# Mutating a minibinder against a DUF4333 domain-containing protein

Target sequence: MTILMAILLLASGCGSKPAFKDEVAKIIHGRCVVALEQQADSVASLLEAELSIADACTCAVDLVAENYEVIDLTMMGDETMDIVLTNAGRTCTDRLTG

Starting binder sequence: HSRRRRRRIIRRLLRRYRRYGGLRRFTRDNFRLLKLLLRQQGFSGREIDEIIKEFFEEIGLDYDEFAREFHLD

Co-folded model of the target and the binder:
Amino acid sequence: MTILMAILLLASGCGSKPAFKDEVAKIIHGRCVVALEQQADSVASLLEAELSIADACTCAVDLVAENYEVIDLTMMGDETMDIVLTNAGRTCTDRLTG
Amino acid sequence: HSRRRRRRIIRRLLRRYRRYGGLRRFTRDNFRLLKLLLRQQGFSGREIDEIIKEFFEEIGLDYDEFAREFHLD
């Protein structure tokens, strides 16, 4: 992969799996922020690293898109979605701060 | 043509609905995601409304009651 191809992938999204469309991503990001705010250890780690919950949730949206389709998110219900987003948010916090 | 696409998407919705245990209530976010999903599949606003109504009928939910409660388009 050339540096140019890597830049295009970052700017254009993943080559193998499309990112969520903006409207979907906004819904998922908002729900992630609410869920991750309840995780005191994650909040503390992000603060120490001078990162926001929003930064972790941007990573989490991409992580969720790798493992779930929109139809899955539609059908799983609030409790399951909050668990999925909490886990993705915590994973992304660890990646960003670790 | 259109009817085949509609039937196919409704079967897909029902399969995933059953996979996740048959959600008995849709929240505003679940409904918004459903509409965005159907828009992504190329359905018009009228088609989206009809598909969601048919889906709700199949799973035993009252779409009109739900739509009134949440002031959905």

The target was a DUF4333 domain-containing protein from an Acidimicrobiaceae bacterium, and the binder was a 73-residue minibinder. The mostly helical site joined two stretches of the target. One supplied K21, E23, V24, I27, I28 and R31, and the other Y68 through D78, along with M81.

At the start, the binder's first helix lay against target I71, D72 and M75, the following loop reached target G77 and D78, and the second helix bridged both stretches. Each round made a mutation in the parent, the best design up to that point. All structures and binding effects were computed rather than measured, and may be mistaken.

## Round 1: T27S

When T27S was introduced, the complex was predicted to be tighter. In the binder's loop, threonine had rested against target D78 and hydrogen-bonded to it. Serine, a methyl group smaller, kept only the bond. Binder N30 gained a hydrogen bond to the backbone of target L73, and binder Q40 met target K21, so the smaller residue may have let the second helix settle. This design became the parent.

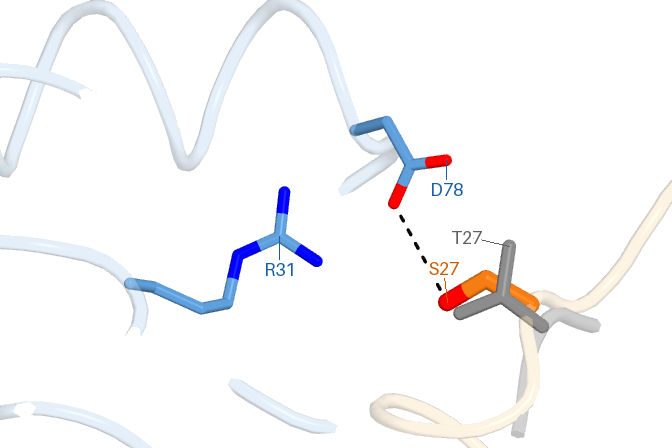
T27S near target R31 and D78, with the old side chain in gray, the new one in orange and target residues in blue. In every panel, a dashed line is a polar contact in that particular model; the description keeps to bonds found in a majority of the models.

## Round 2: Y17D

In the computational screen, Y17D was predicted to weaken binding. The tyrosine on the binder's first helix had lain against target M75, which aspartate hardly reached. Binder L23 also left target G77, and binder N30 lost its bonds to the backbone of target L73 and M76. A short, charged group was probably poor cover for a greasy methionine. The parent was kept.

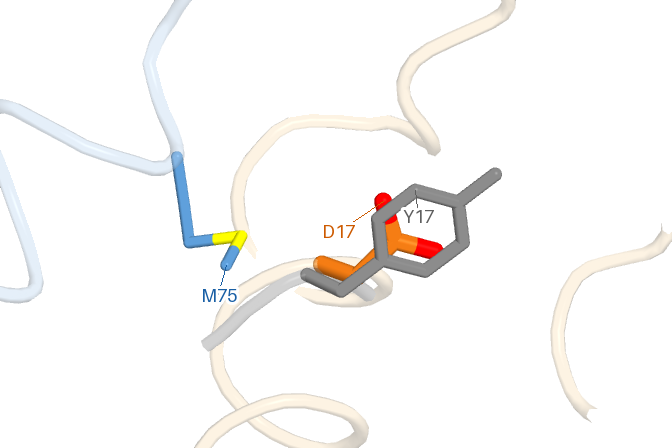
Y17D beside target M75.

## Round 3: F26R

Against the parent, the predicted outcome for F26R was a loss. The phenylalanine in the binder's loop had touched target M75, whereas arginine only grazed target D78. Binder R25 gained a backbone hydrogen bond with that aspartate, but binder L13 and L23 came away from target M75 and G77, respectively. The new polar contact apparently could not repay the lost nonpolar packing, and F26 stayed.

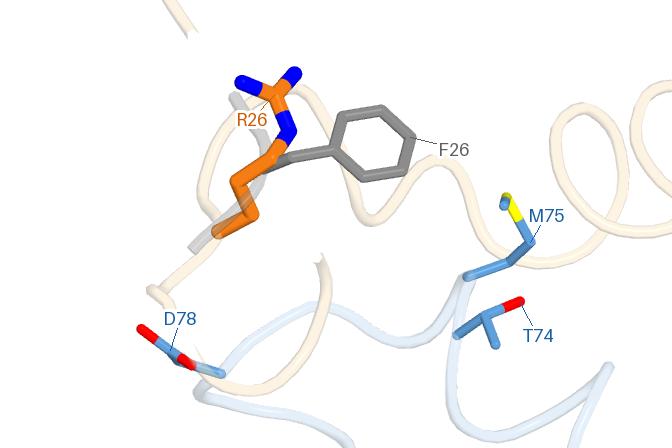
F26R with target T74, M75 and D78.

## Round 4: L37I

With L37I, modelled binding worsened. Leucine on the binder's second helix had contacted target V70, I71 and T74, and isoleucine kept V70 and I71. Binder R24 and R25 found new contacts, while binder L23, N30 and L33 gave some up. Isoleucine branches close to the backbone, a shape that may have sat awkwardly in this helix despite its similar hydrophobicity. The mutation was dropped.

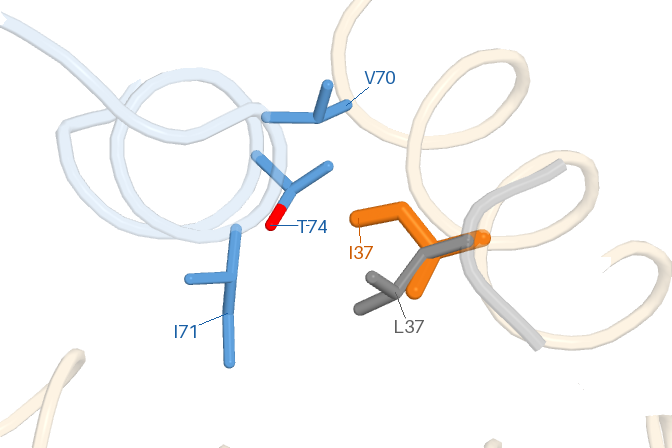
L37I with target V70, I71 and T74.

## Round 5: D29Q

For D29Q, the computed call was weaker binding than the parent's. Aspartate on the binder's second helix had formed a salt bridge with target R31. Glutamine still touched target I27 but offered the arginine only a hydrogen bond. The bonds from binder S27 to target D78 and from binder N30 to target L73 also disappeared. Losing the charge pair was a likely cause, and D29 was retained.

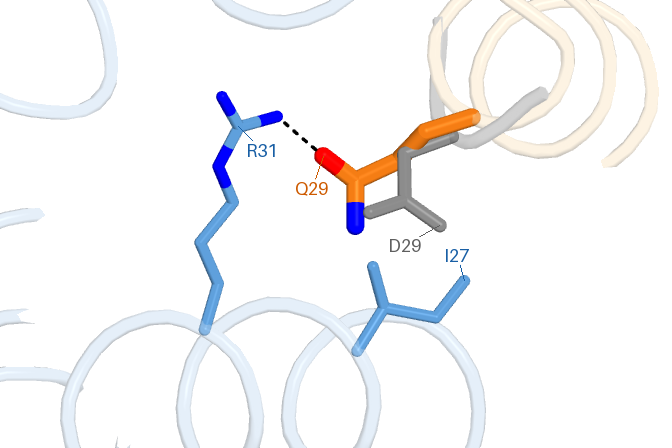
D29Q beside target I27 and R31.

## Round 6: L37F

The binder received L37F, and the predicted result was an improvement. Phenylalanine on the second helix kept leucine's contacts with target V70 and I71, though not T74. Binder R12 stopped leaning on target I71, and binder S27 lost its bond to target D78. These losses did not explain the gain, but a broad aromatic ring may have fitted the nonpolar patch better than leucine or isoleucine. T27S/L37F became the parent.

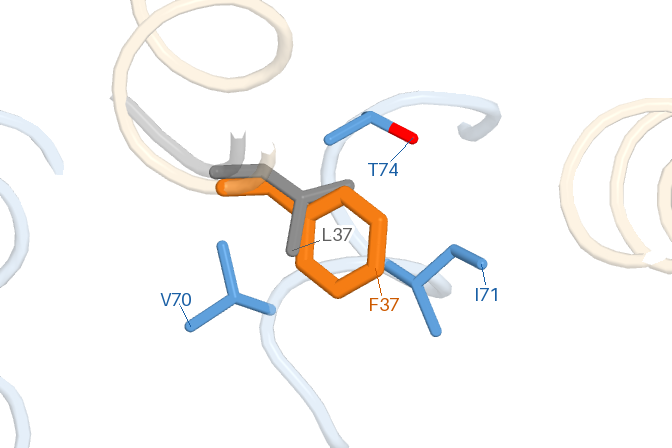
L37F with target V70, I71 and T74.

## Round 7: Q40E

When Q40E was introduced, the modelled complex was about as tight as before. Glutamine and glutamate both rested against target K21 from the binder's second helix. A negative charge beside a lysine might have been expected to help, but no salt bridge appeared. The parent kept Q40.

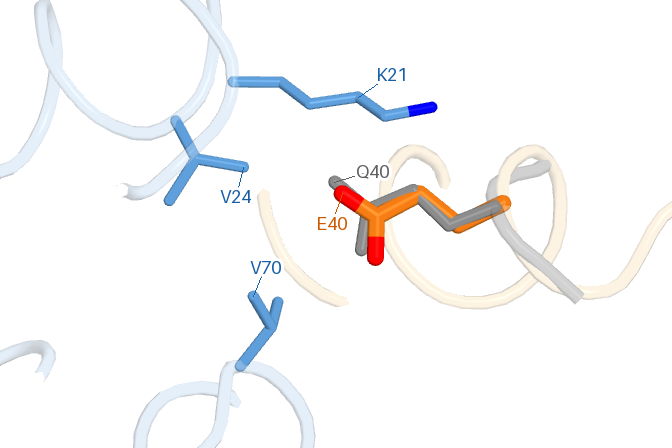
Q40E near target K21, V24 and V70.

## Round 8: R5E

R5E was predicted to leave binding essentially unchanged. This position lay early in the binder's first helix, where neither residue made a lasting contact with the target. That probably explained why even a charge reversal was tolerated. It was not carried forward.

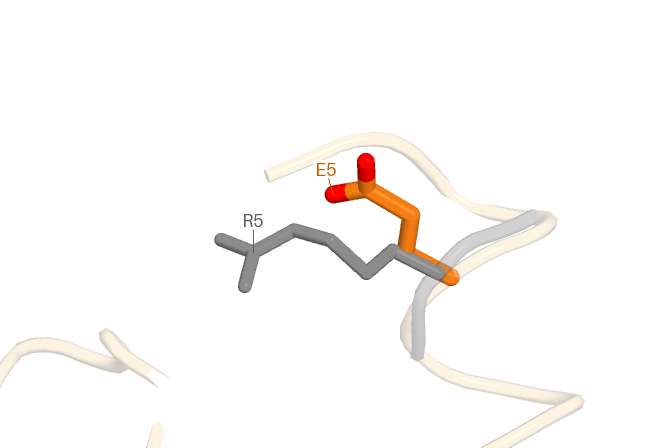
R5E, with no target residue close enough to be drawn.

## Round 9: Y20N

Compared with the parent, Y20N was a wash in the predictions. Tyrosine on the binder's first helix had hydrogen-bonded to target D72 and lain across D72, M75 and M76. Asparagine kept the D72 interactions but reached neither methionine. Binder L23 replaced F26 against target M75, while binder R12 and S27 regained target I71 and D78, respectively. The preserved bond and these adjustments may have offset the missing ring. The parent stood.

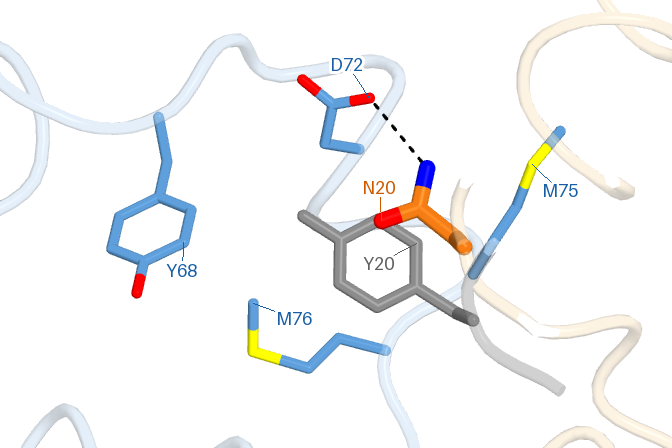
Y20N with target Y68, D72, M75 and M76.

## Round 10: E69R

With E69R, predicted binding held about level. This was the binder's own E69, on its fourth helix, and neither side chain steadily engaged the target. Binder N30 lost its bond to the backbone of target L73, suggesting that this bond alone was not decisive. The mutation was set aside.

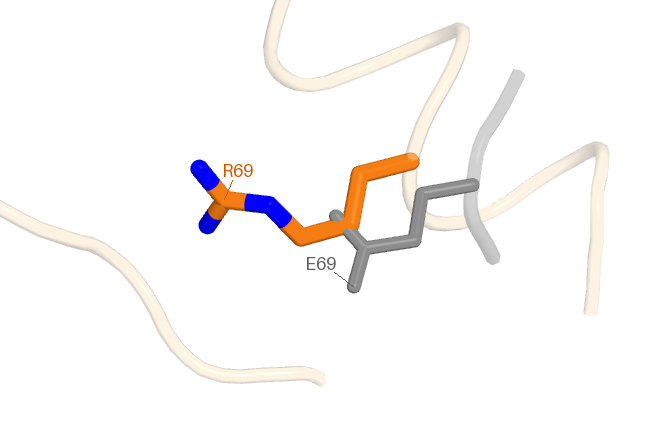
Binder mutation E69R, with no target residue near enough to show.

## Round 11: H71D

For H71D, the computed call was little change from the parent. This binder loop position had no persistent target contact as either histidine or aspartate. Binder Q40 slipped off target K21 at no evident cost, and the parent remained in place.

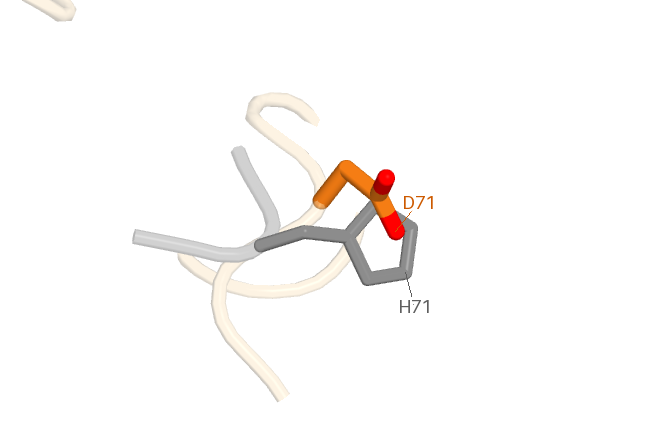
H71D, with no target residue within drawing range.

## Round 12: L34F

L34F was made in the binder's second helix, and predicted binding declined. Leucine had touched target T74, and phenylalanine reached M75 as well. Binder R12 gained a salt bridge with target E69 and binder S27 a bond to target D78, but binder L33 lost target T74. The ring may have crowded its neighbours, so that extra contacts did not mean a better fit. L34 stayed.

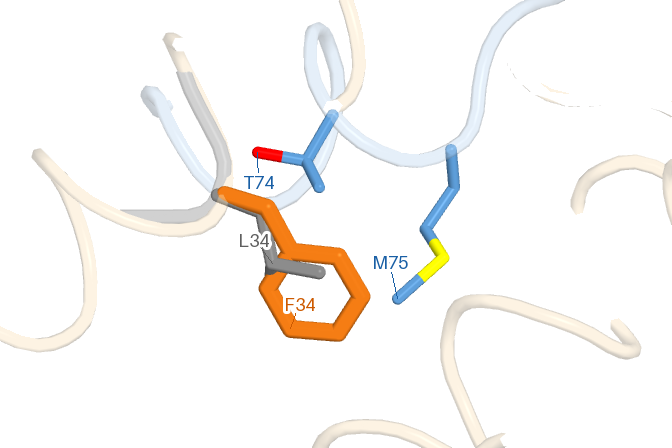
L34F beside target T74 and M75.

## Round 13: L23Q

When L23Q was introduced, the complex was predicted to be weaker. Both residues met target G77 from the binder's loop. Binder R12 and S27 gained contacts, but binder N30 and L33 lost theirs with target T74. The direct contact did not explain the result, though a polar amide may have supported the loop less well than leucine. The parent was kept.

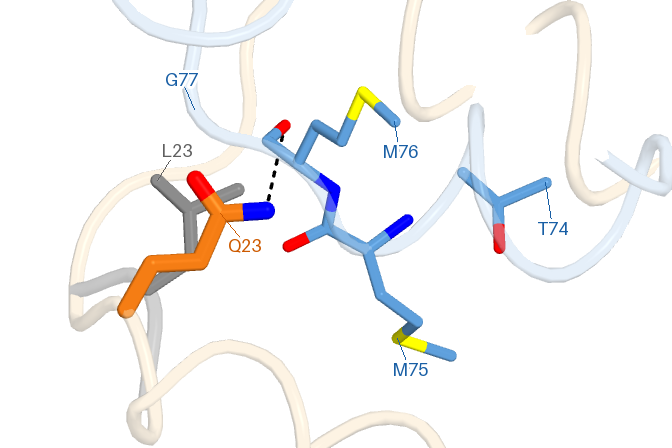
L23Q with target T74, M75, M76 and G77.

## Round 14: L13N

In the screen, L13N was predicted to weaken binding greatly. Asparagine on the binder's first helix still touched target I71 and M75, as leucine had. Holding an amide against these nonpolar side chains probably stripped it of water without supplying hydrogen-bond partners. Binder N30 also lost its bonds to the backbone of target L73 and M76, and new contacts from binder R16 and S27 did not compensate. L13 was retained.

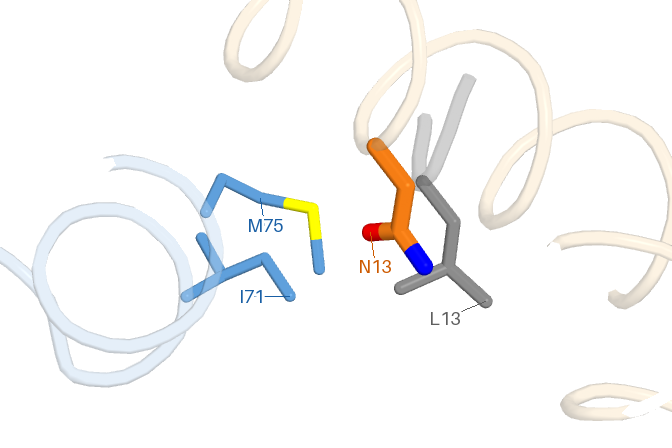
L13N beside target I71 and M75.

## Round 15: L36I

The predicted outcome for L36I was roughly a tie with the parent. Leucine on the binder's second helix had contacted target E23 and V24. Isoleucine kept only E23, and binder Q40 left target K21. The same swap had been unfavorable at position 37, so position 36 seemed less demanding about shape. The mutation was not adopted.

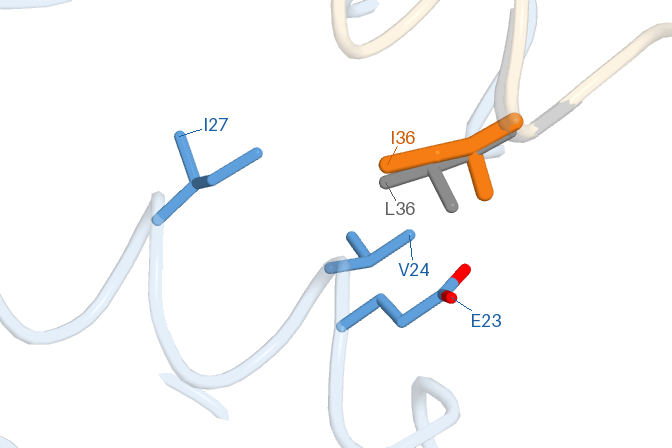
L36I with target E23, V24 and I27.

## Round 16: F26R

With F26R, this time in the T27S/L37F parent, modelled binding worsened. The binder's loop lost its ring against target M75, and arginine found no stable partner on the target. Binder R16 and G22 picked up contacts with that methionine, and binder R12 with target I71, but binder L23 again left target G77. The repeated result supported a need for nonpolar packing here, and F26 stayed.

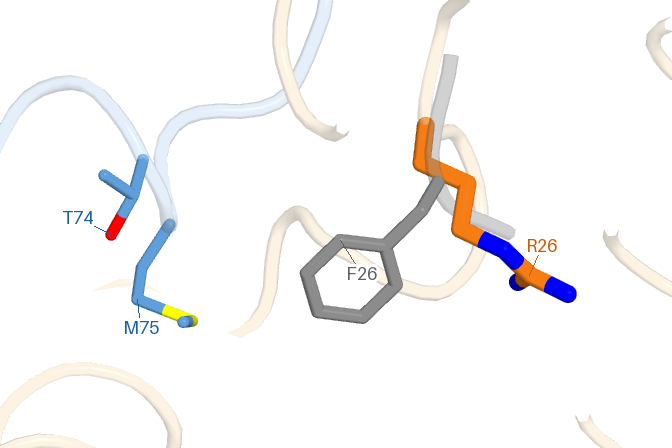
F26R near target T74 and M75.

## Round 17: F37Y

For F37Y, the computed call was binding similar to the parent's. Tyrosine on the binder's second helix covered target V70 and I71 as phenylalanine had, and binder R12 regained target I71. The shared ring appeared to be what counted, with the hydroxyl merely tolerated. The parent kept F37.

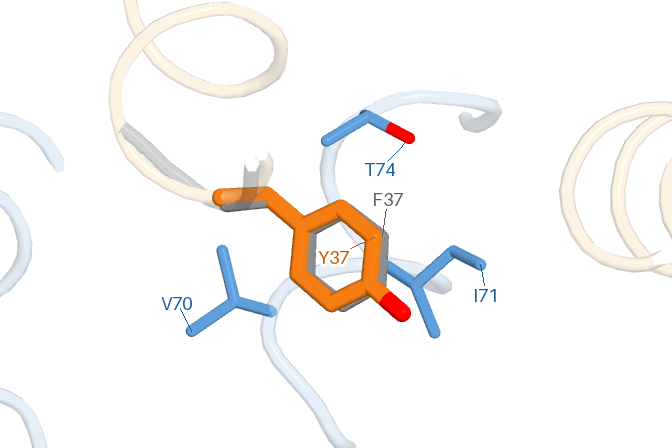
F37Y with target V70, I71 and T74.

## The final design

The best design was T27S/L37F. It was predicted to bind far better than the starting design, and its interface was modelled with confidence.

Final binder sequence: HSRRRRRRIIRRLLRRYRRYGGLRRFSRDNFRLLKLFLRQQGFSGREIDEIIKEFFEEIGLDYDEFAREFHLD

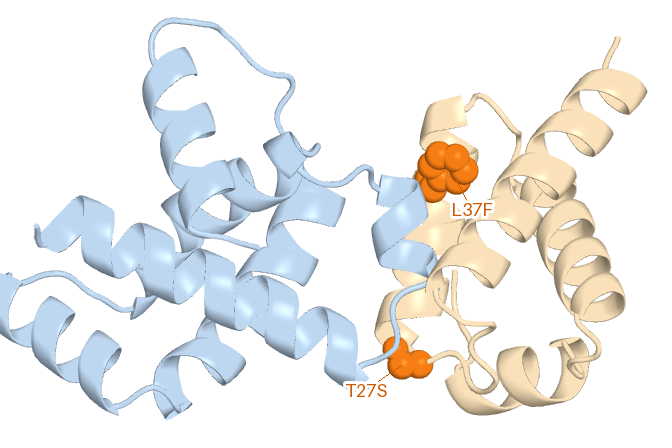
The whole final complex, with the target in pale blue, the binder in pale orange and the side chains changed by T27S/L37F as orange spheres.

## What this target wants from a binder

The predictions favored nonpolar cover for target V70, I71 and M75. Binder L13 showed the largest penalty for a polar replacement, and the rings of binder Y17 and F26 were preferred to the charged residues tried. At binder position 37, phenylalanine did better than leucine, with tyrosine about equal to phenylalanine. Leucine was preferred to glutamine at binder position 23 and to phenylalanine at 34.

Around that core, the predictions favored a negative charge at binder position 29, facing target R31, and serine over threonine at binder position 27. In the final model, binder N30 hydrogen-bonded to the target backbone, binder L33 bridged both stretches of the site, and binder R16 and R39 formed salt bridges, though none of these was tested by mutation. The substitutions tried at binder positions 5, 20, 36, 40, 69 and 71 made little predicted difference.

The predictions argued against polar or charged replacements at binder positions 13, 17, 23 and 26, removing the charge at 29, adding an aromatic ring at 34, and branching next to the backbone at 37.